# Tuning a nanobody against a bacterial DUF2188 protein

The target is a bacterial DUF2188 domain-containing protein, or possibly one domain of it: MNKPNIHVVRKEDKWAVKRENVNGYAATFDTQADADECGRKLAKQDGVEFYLHGEDGSIRLRDSYGNDPRDVPG

The starting binder is a nanobody (VHH): QVQLQESGGGLEQPGGSLRLSCATSGVISSFEAMGWYRQAPGKQRELVATFTPNGFLNYADFVEGRFTISRDNAKNTVYLQMNGLRPEDTAVYYCHAQRLGGGGIEAYHYWGQGTQVTVSS

A model of the two together, with the target as the first chain:
């Protein structure tokens, strides 16, 4: 029912965009910056949480995009 | 104050299995992430496996399907089932927990004392 949250994680020598509880990756990139950009677009589009992981695997930040859209520009 | 206590380490032969346990004084769902890291002599601490309370799982590439992280929320315990052990898995294994501060940026890390896993060749 709820759309899965989005994570950006290090995988081998690349960075992967992965949805929670979905097999496989939505995309892979050579840089964290590109994966971050892609992952945030998906999280904004789906209205879910975005998690950016560091090279050590720990979460560096969480941004919520499932916020109330009361101030959405017309 | 968060306390993490590992157990279950020991000596094993290649191809063997061990199950590590991490008892926590905190409620598991109160952490942003929990998991396992390891450190071999002369190497940097590296991720083994981590999970978030909402079900995200992340395994290091070297795990190659051999290890499984799990939890028992009623016992406030996190597990690492290690199968197909190899000599290169020899390390001190640390339980890890993480919280994020307001705004989702500031990280607070909690570590156990570690449990030794030794795989002979």
């Amino acid at each position: 029912m709820n759309k899965p949250n989005i994570h950006v994680v290090r995988k081998e020598d690349k960075w992967a965009v992965k949805r929670e509880n979905v097999n496989g990756y939505a995309a892979t990139f050579d840089t964290q910056a590109d994966a971050d950009e892609c992952g945030r677009k998906l999280a904004k589009q789906d209205g879910v949480e975005f998690y950016l992981h560091g090279e050590d695997g720990s979460i560096r930040l969480r941004d919520s995009y499932g916020n109330d859209p009361r101030d959405v520009p017309g | 104050q968060v306390q993490l206590q590992e157990s279950g380490g020991g000596l094993e032969q290649p191809g063997g299995s061990l199950r590590l346990s991490c008892a926590t004084s905190g409620v598991i769902s109160s952490f942003e992430a929990m998991g396992w890291y390891r450190q071999a002599p002369g190497k940097q601490r590296e991720l083994v496996a981590t999970f978030t309370p909402n079900g995200f799982l992340n395994y290091a590439d070297f795990v190659e399907g051999r290890f499984t992280i799990s939890r028992d929320n009623a016992k406030n315990t996190v597990y690492l089932q290690m199968n197909g052990l190899r000599p290169e898995d020899t390390a001190v294994y640390y339980c890890h927990a993480q919280r994020l501060g307001g705004g989702g940026i500031e990280a607070y890390h909690y570590w156990g004392q570690g449990t030794q896993v030794t795989v002979s060749s």

The site spans target strands carrying His7, Val9, Lys11, Lys18, Tyr51, His53, Arg60 and Arg62, along with loops holding Glu20, Asn21 and Asp56 to Ile59. All three of the nanobody's binding loops reach it: CDR1 through Glu32, CDR2 through Phe56, Asn58 and Tyr59, and CDR3 through Gln98, Leu100 and Gly104. Numbering is sequential along each chain, with no antibody scheme applied.

All structures and binding outcomes here are computer predictions, and none has been measured. Each mutant changes nanobody residues in the running best, initially the starting design, and is compared with it.

## 1. What do L100I and G103H do?

Result: Predicted binding is about the same, and neither mutation is kept. Leu100 rests on target Arg62, while isoleucine reaches both Arg62 and target Ile59, and the binder's Gly101 gains a backbone hydrogen bond to Arg62. His103 finds no steady partner. Exchanging one branched hydrocarbon for another appears tolerable here.

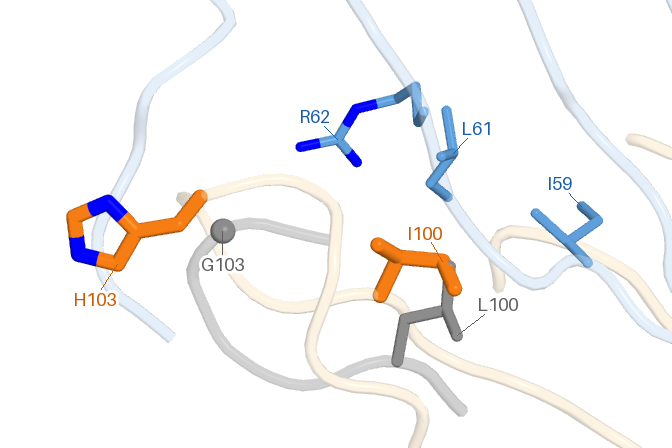
L100I and G103H near target Ile59, Leu61 and Arg62, with old side chains gray, new ones orange and target residues blue. In every panel, a dashed line is a polar contact in that particular model; the text follows the consensus of the predictions, so the two can differ.

## 2. How does N54T fare with Q98M?

Result: Predicted affinity falls sharply, so the starting design stays. Asn54 only grazes the target, but Gln98 lies against target Ile59 and hydrogen-bonds to its backbone. Methionine lacks the amide for that bond, a plausible cause, although the mutant yields no reliable model of the complex to inspect.

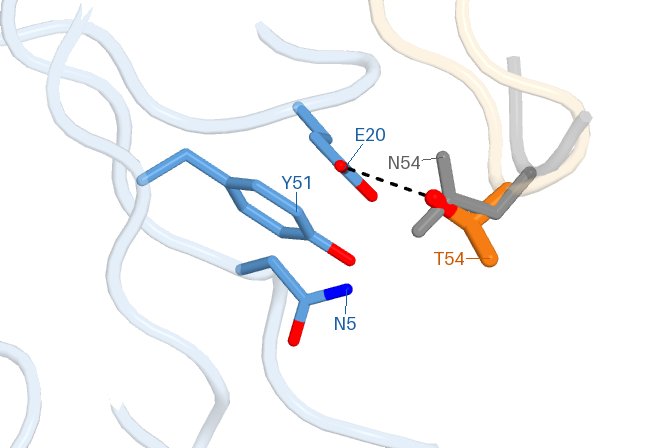
N54T beside target Asn5, Glu20 and Tyr51.

## 3. What about N54T with Y59E?

Result: This is a better predicted binder and becomes the running best. Thr54 hydrogen-bonds to target Glu20, which asparagine only brushed, and a hydroxyl suits that carboxylate. Glu59 preserves tyrosine's backbone bond to target Lys11, and the binder's Leu47 settles against target Gly57. The credit cannot be divided, but threonine's presence here points to Q98M as the previous mutant's problem.

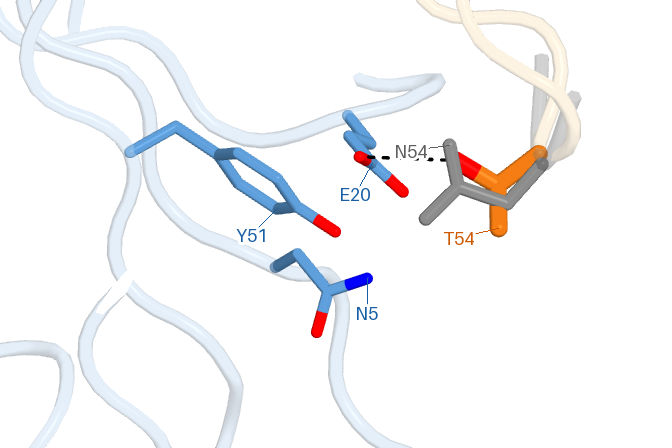
N54T with target Asn5, Glu20 and Tyr51.

## 4. What happens with E32D and A33L?

Result: Predicted affinity rises, and both mutations are carried forward. The shorter Asp32 keeps the salt bridge to target Arg62 but gives up contact with target Tyr51 and packing on Ile59. Leu33 covers target Ser58 and Ile59, where alanine hardly reaches. That added nonpolar contact may outweigh the losses, which include a bond from the binder's Tyr37 to the target's Ser58 backbone.

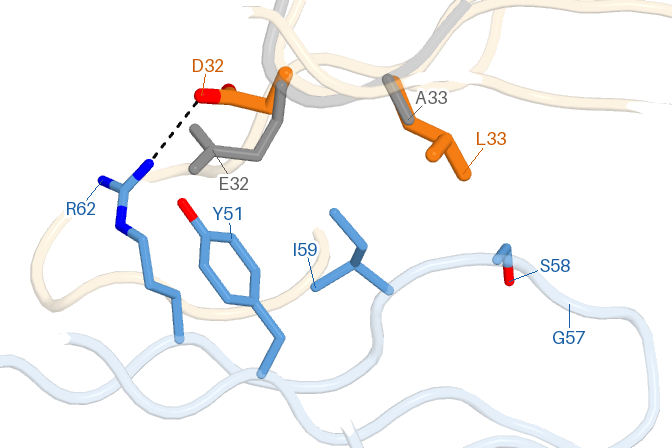
E32D and A33L among target Tyr51, Gly57, Ser58, Ile59 and Arg62.

## 5. Where do D32T and G104A lead?

Result: The pair is predicted to weaken binding and is dropped. Thr32 touches target Ile59 but has no charge to pair with target Arg62. Ala104 loses glycine's backbone hydrogen bond to Arg62, and the binder's Glu106 loses its hold on target Arg60. Glycine may permit a loop shape that alanine resists, though either mutation could be responsible.

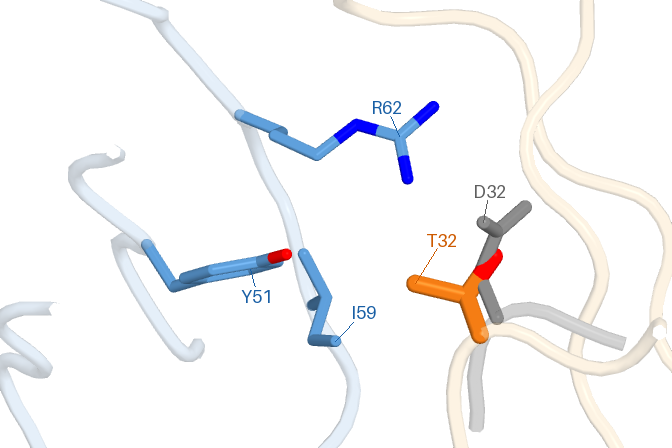
D32T near target Tyr51, Ile59 and Arg62.

## 6. How do N58L and L100E play out?

Result: Predicted binding is far weaker, leaving the running best unchanged. Leu58 trades a hydrogen bond to target Lys11 for packing on target Val9. Leu100 by now contacts target Ile59 and Arg62, but glutamate keeps only Ile59, forming no salt bridge despite the nearby arginine. The backbone bonds from the binder's Gly104 and Glu106 also vanish, suggesting that CDR3 is unseated.

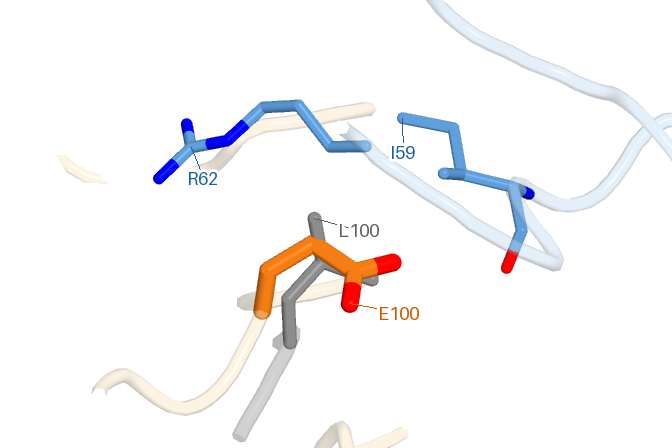
L100E beside target Ile59 and Arg62.

## 7. What comes of G55A with L100Y?

Result: The mutant is a much poorer predicted binder and is set aside. Ala55 presses on target Glu20, whereas glycine only skims target Asn21. Tyr100 retains leucine's partners, target Ile59 and Arg62. However, the nanobody shifts, and its Phe56 leaves target His7 and Val9. Extra bulk at either position could force that move.

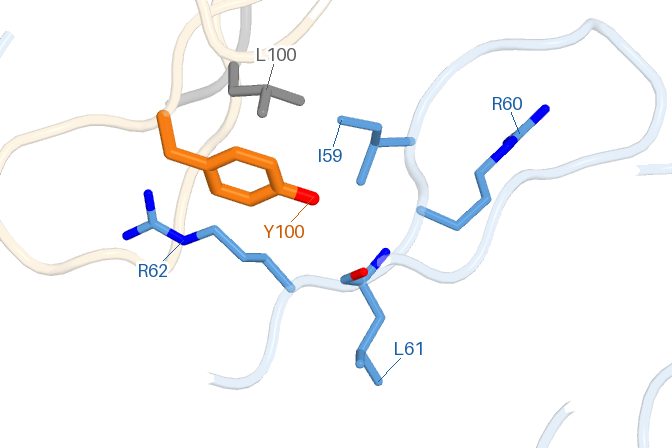
L100Y with target Ile59, Arg60, Leu61 and Arg62.

## 8. What if T52S accompanies N58L?

Result: Predicted binding is stronger, giving a new running best. Ser52, like threonine, makes little contact. Leu58 again swaps the bond to target Lys11 for a nonpolar match with target Val9. The binder's Thr54 and Gly55 gain backbone bonds to target Asn21, and its Leu33 reaches target His53, although Asp32 loses its salt bridge. CDR2 seems to sit more snugly, and L100E now looks the likelier liability in mutant 6.

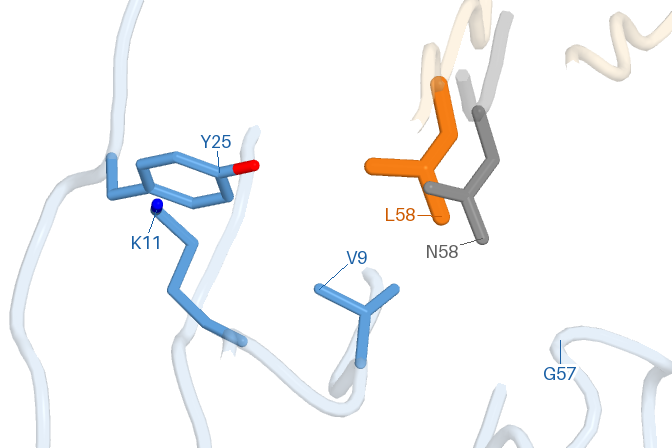
N58L among target Val9, Lys11, Tyr25 and Gly57.

## 9. What is the effect of I105Q and E106Y?

Result: Predicted affinity hardly moves, and the running best stands. Position 105 stays at the fringe with either side chain. Glu106 meets target Arg60 through packing, a salt bridge and a backbone bond, all of which tyrosine abandons. The contacts do not explain why this costs so little.

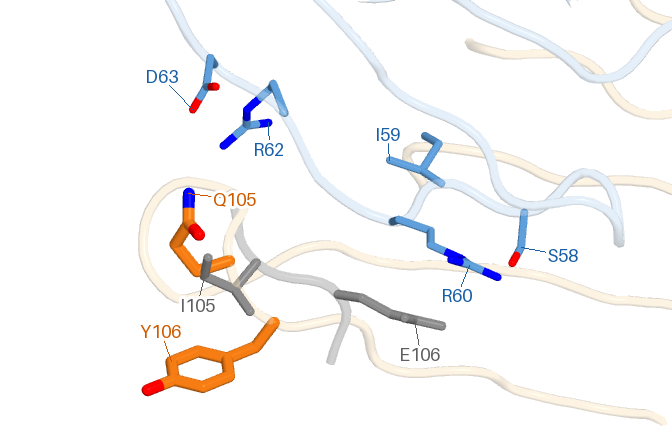
E106Y and I105Q near target Ser58, Ile59, Arg60, Arg62 and Asp63.

## 10. How do D32K and T54E compare?

Result: Predicted binding is weaker, so neither is adopted. Lys32 gains a hydrogen bond to target Tyr51 and packs on it and Ile59, where aspartate scarcely engages. Glu54, however, replaces threonine's bond to target Glu20 with a neighboring negative charge, so repulsion is a reasonable suspect. The binder's Glu106 also lets go of target Arg60.

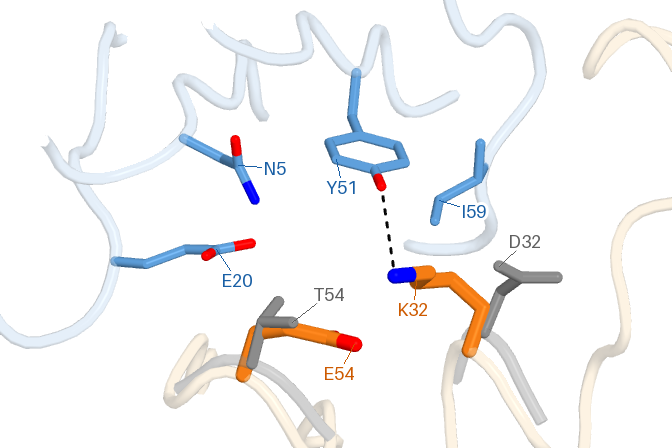
T54E and D32K with target Asn5, Glu20, Tyr51 and Ile59.

## 11. What do D32V and G55Q bring?

Result: They make a poorer predicted binder and are discarded. Val32 adds packing on target Ile59. Gln55 contacts and hydrogen-bonds to target Asn21, but the backbone bonds that the binder's Gly55 and Thr54 made there both disappear. A side chain at 55 may obstruct the close approach of the two loops.

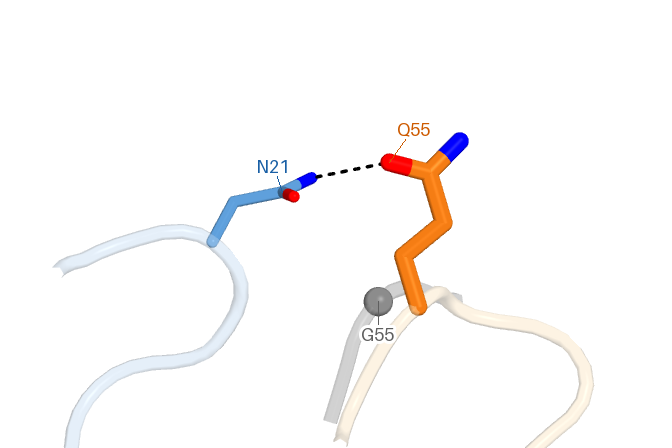
G55Q next to target Asn21.

## 12. How does F56W do alongside L57F?

Result: Predicted affinity drops steeply, and the running best holds. Phe56 nestles among target His7, Val9, Lys18, Glu20 and His53. Tryptophan keeps all but Lys18, and Phe57 loses leucine's faint contact with that same lysine. The binder's Gly55 also loses its bond to target Asn21. Larger rings may distort CDR2, though these modest contact changes only partly account for the fall.

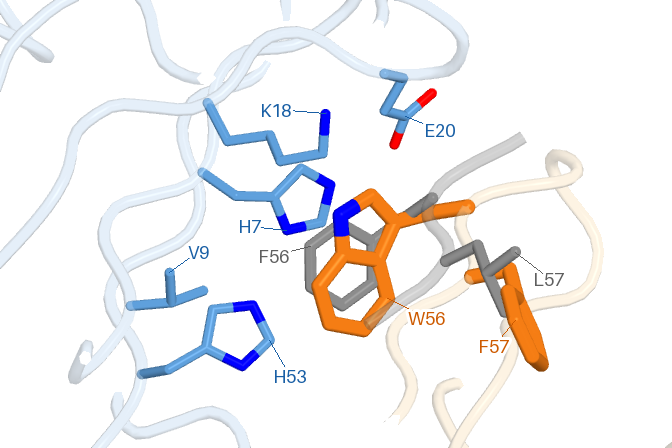
F56W and L57F amid target His7, Val9, Lys18, Glu20 and His53.

## 13. What follows from G55E and H96Y?

Result: These mutations are predicted to weaken binding and are left behind. As with glutamine, glutamate at 55 comes with the loss of both backbone bonds to target Asn21. The binder's Leu33 and Phe56 also leave target His53. Tyr96 merely grazes target Ser58, where histidine had no steady contact. The repeated loss at Asn21 suggests that position 55 suits glycine.

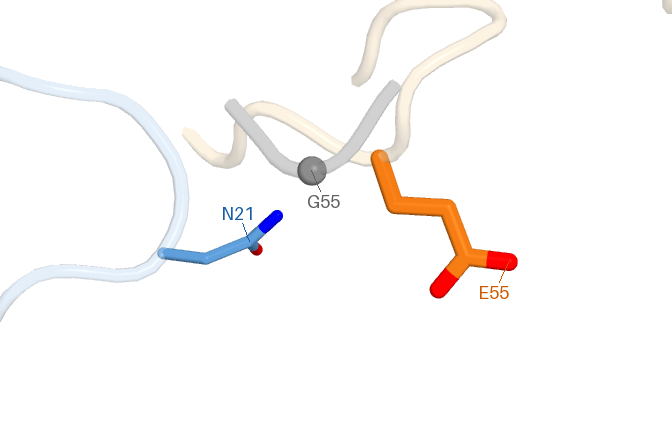
G55E beside target Asn21.

## 14. What happens with T54D and L58E?

Result: Predicted affinity falls, and the running best remains. Asp54 keeps the backbone bond to target Asn21 but, like glutamate earlier, puts a negative charge where threonine bonded to target Glu20. Glu58 leaves target Val9 to pack against and hydrogen-bond with target Tyr25. Charge repulsion and lost nonpolar contact could both contribute.

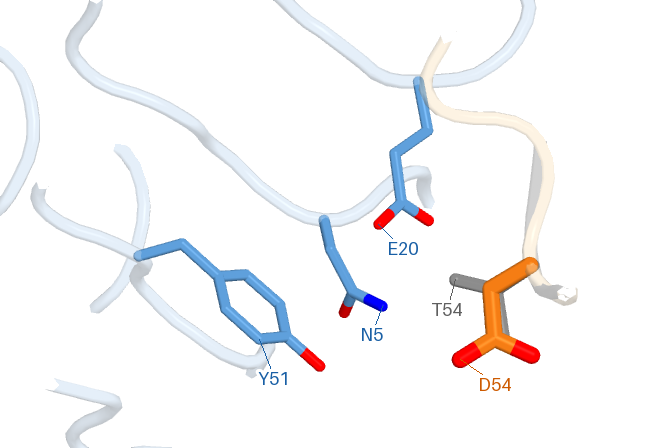
T54D near target Asn5, Glu20 and Tyr51.

## 15. How do D32N and F56S fare?

Result: Predicted binding is much weaker, and the pair is rejected. No dependable complex emerges, so the old contacts are the only guide. Asp32 barely meets target Ile59, whereas Phe56 fills a broad patch around target His7, Val9 and His53. A small, polar serine cannot cover that surface, making F56S the likelier cause.

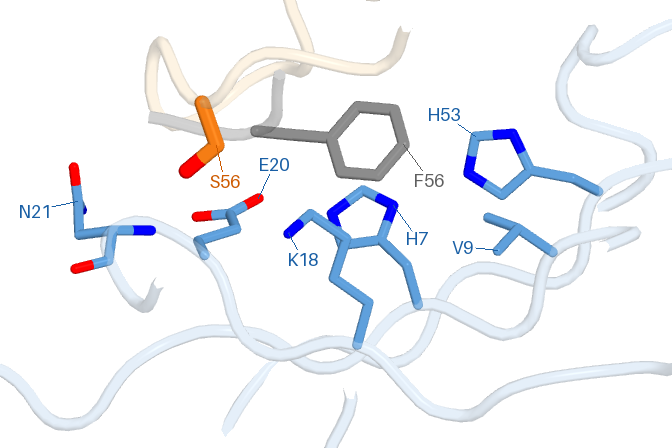
F56S overlaid on the earlier design's pose, with target His7, Val9, Lys18, Glu20, Asn21 and His53.

## 16. What about L33Y with L58R?

Result: This is a far poorer predicted binder and goes no further. Again the placement is too uncertain to read new contacts. Leu33 fits against target His53, Ser58 and Ile59, where tyrosine may be too large. Arginine at 58 would replace the leucine on target Val9 with a positive charge near target Lys11. Either could disrupt the fit.

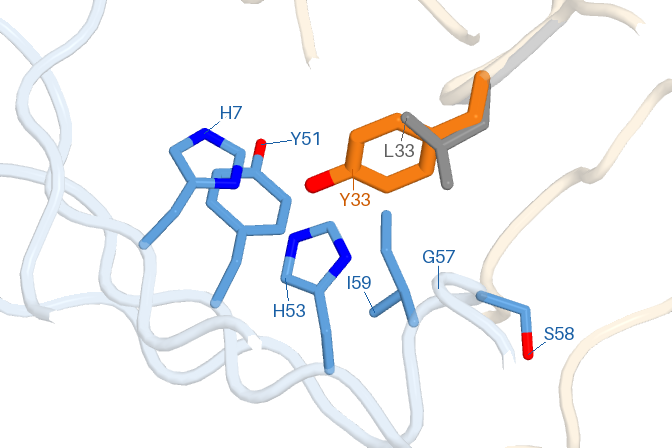
L33Y overlaid on the earlier design's pose, with target His7, Tyr51, His53, Gly57, Ser58 and Ile59.

## 17. What do L33A and T54H do?

Result: Predicted binding weakens, and neither mutation is retained. His54 keeps a hydrogen bond to target Glu20, adds one to target Tyr51 and packs on both, but lacks threonine's backbone bond to target Asn21. Ala33 gives up leucine's packing on target His53, Ser58 and Ile59. Together with mutant 4, this suggests that filling that space matters.

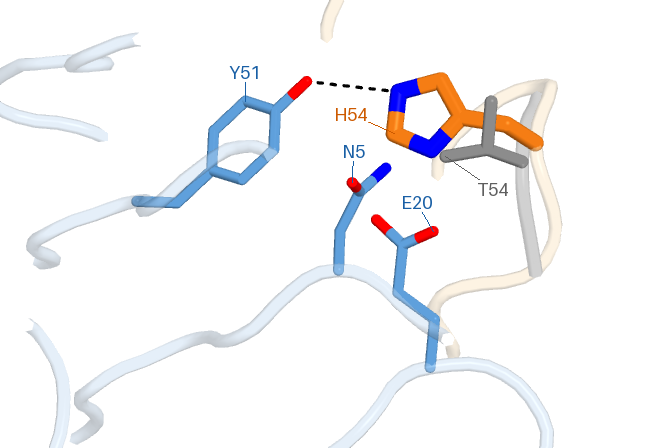
T54H with target Asn5, Glu20 and Tyr51.

## What this target wants from a binder

The overall best is mutant 8, carrying E32D, A33L, T52S, N54T, N58L and Y59E. Its interface is confidently modelled, and its predicted binding is far stronger than the starting design's.

Its sequence is: QVQLQESGGGLEQPGGSLRLSCATSGVISSFDLMGWYRQAPGKQRELVATFSPTGFLLEADFVEGRFTISRDNAKNTVYLQMNGLRPEDTAVYYCHAQRLGGGGIEAYHYWGQGTQVTVSS

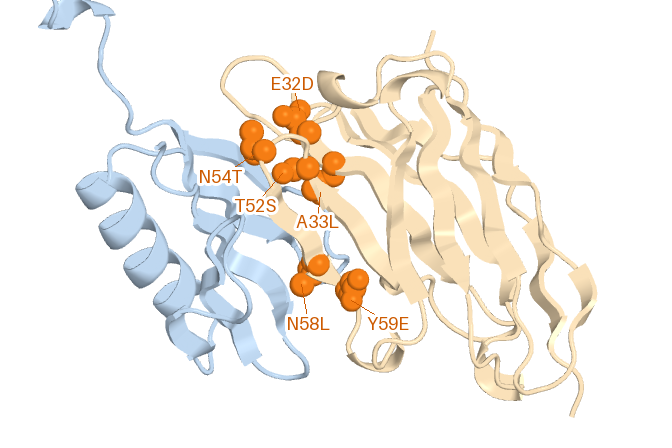
The final complex, with the target pale blue, the binder pale orange and side chains that differ from the start as orange spheres.

Because mutations come in pairs, preferences at single positions are inferences. The predictions favor a nonpolar core of moderate size: the binder's Phe56 on the patch around target His7, Val9 and His53, Leu33 on target His53, Ser58 and Ile59, Leu58 on target Val9, and leucine or isoleucine at 100 against target Ile59 and Arg62.

Around that core they favor close polar contacts. Threonine at binder position 54 bonds to target Glu20, and glycine at 55 lets the backbone meet target Asn21. The binder's Gln98 bonds to the backbone of target Ile59, and its Gly104 to that of target Arg62. Salt bridges seem less decisive: the best design lacks the one from binder Asp32 to target Arg62, which returns in several poorer predicted binders, and the one from binder Glu106 to target Arg60 appears dispensable.

The predictions argue against acids at 54, side chains at 55, methionine at 98, charges at 58 or 100, and markedly larger or smaller residues in the core.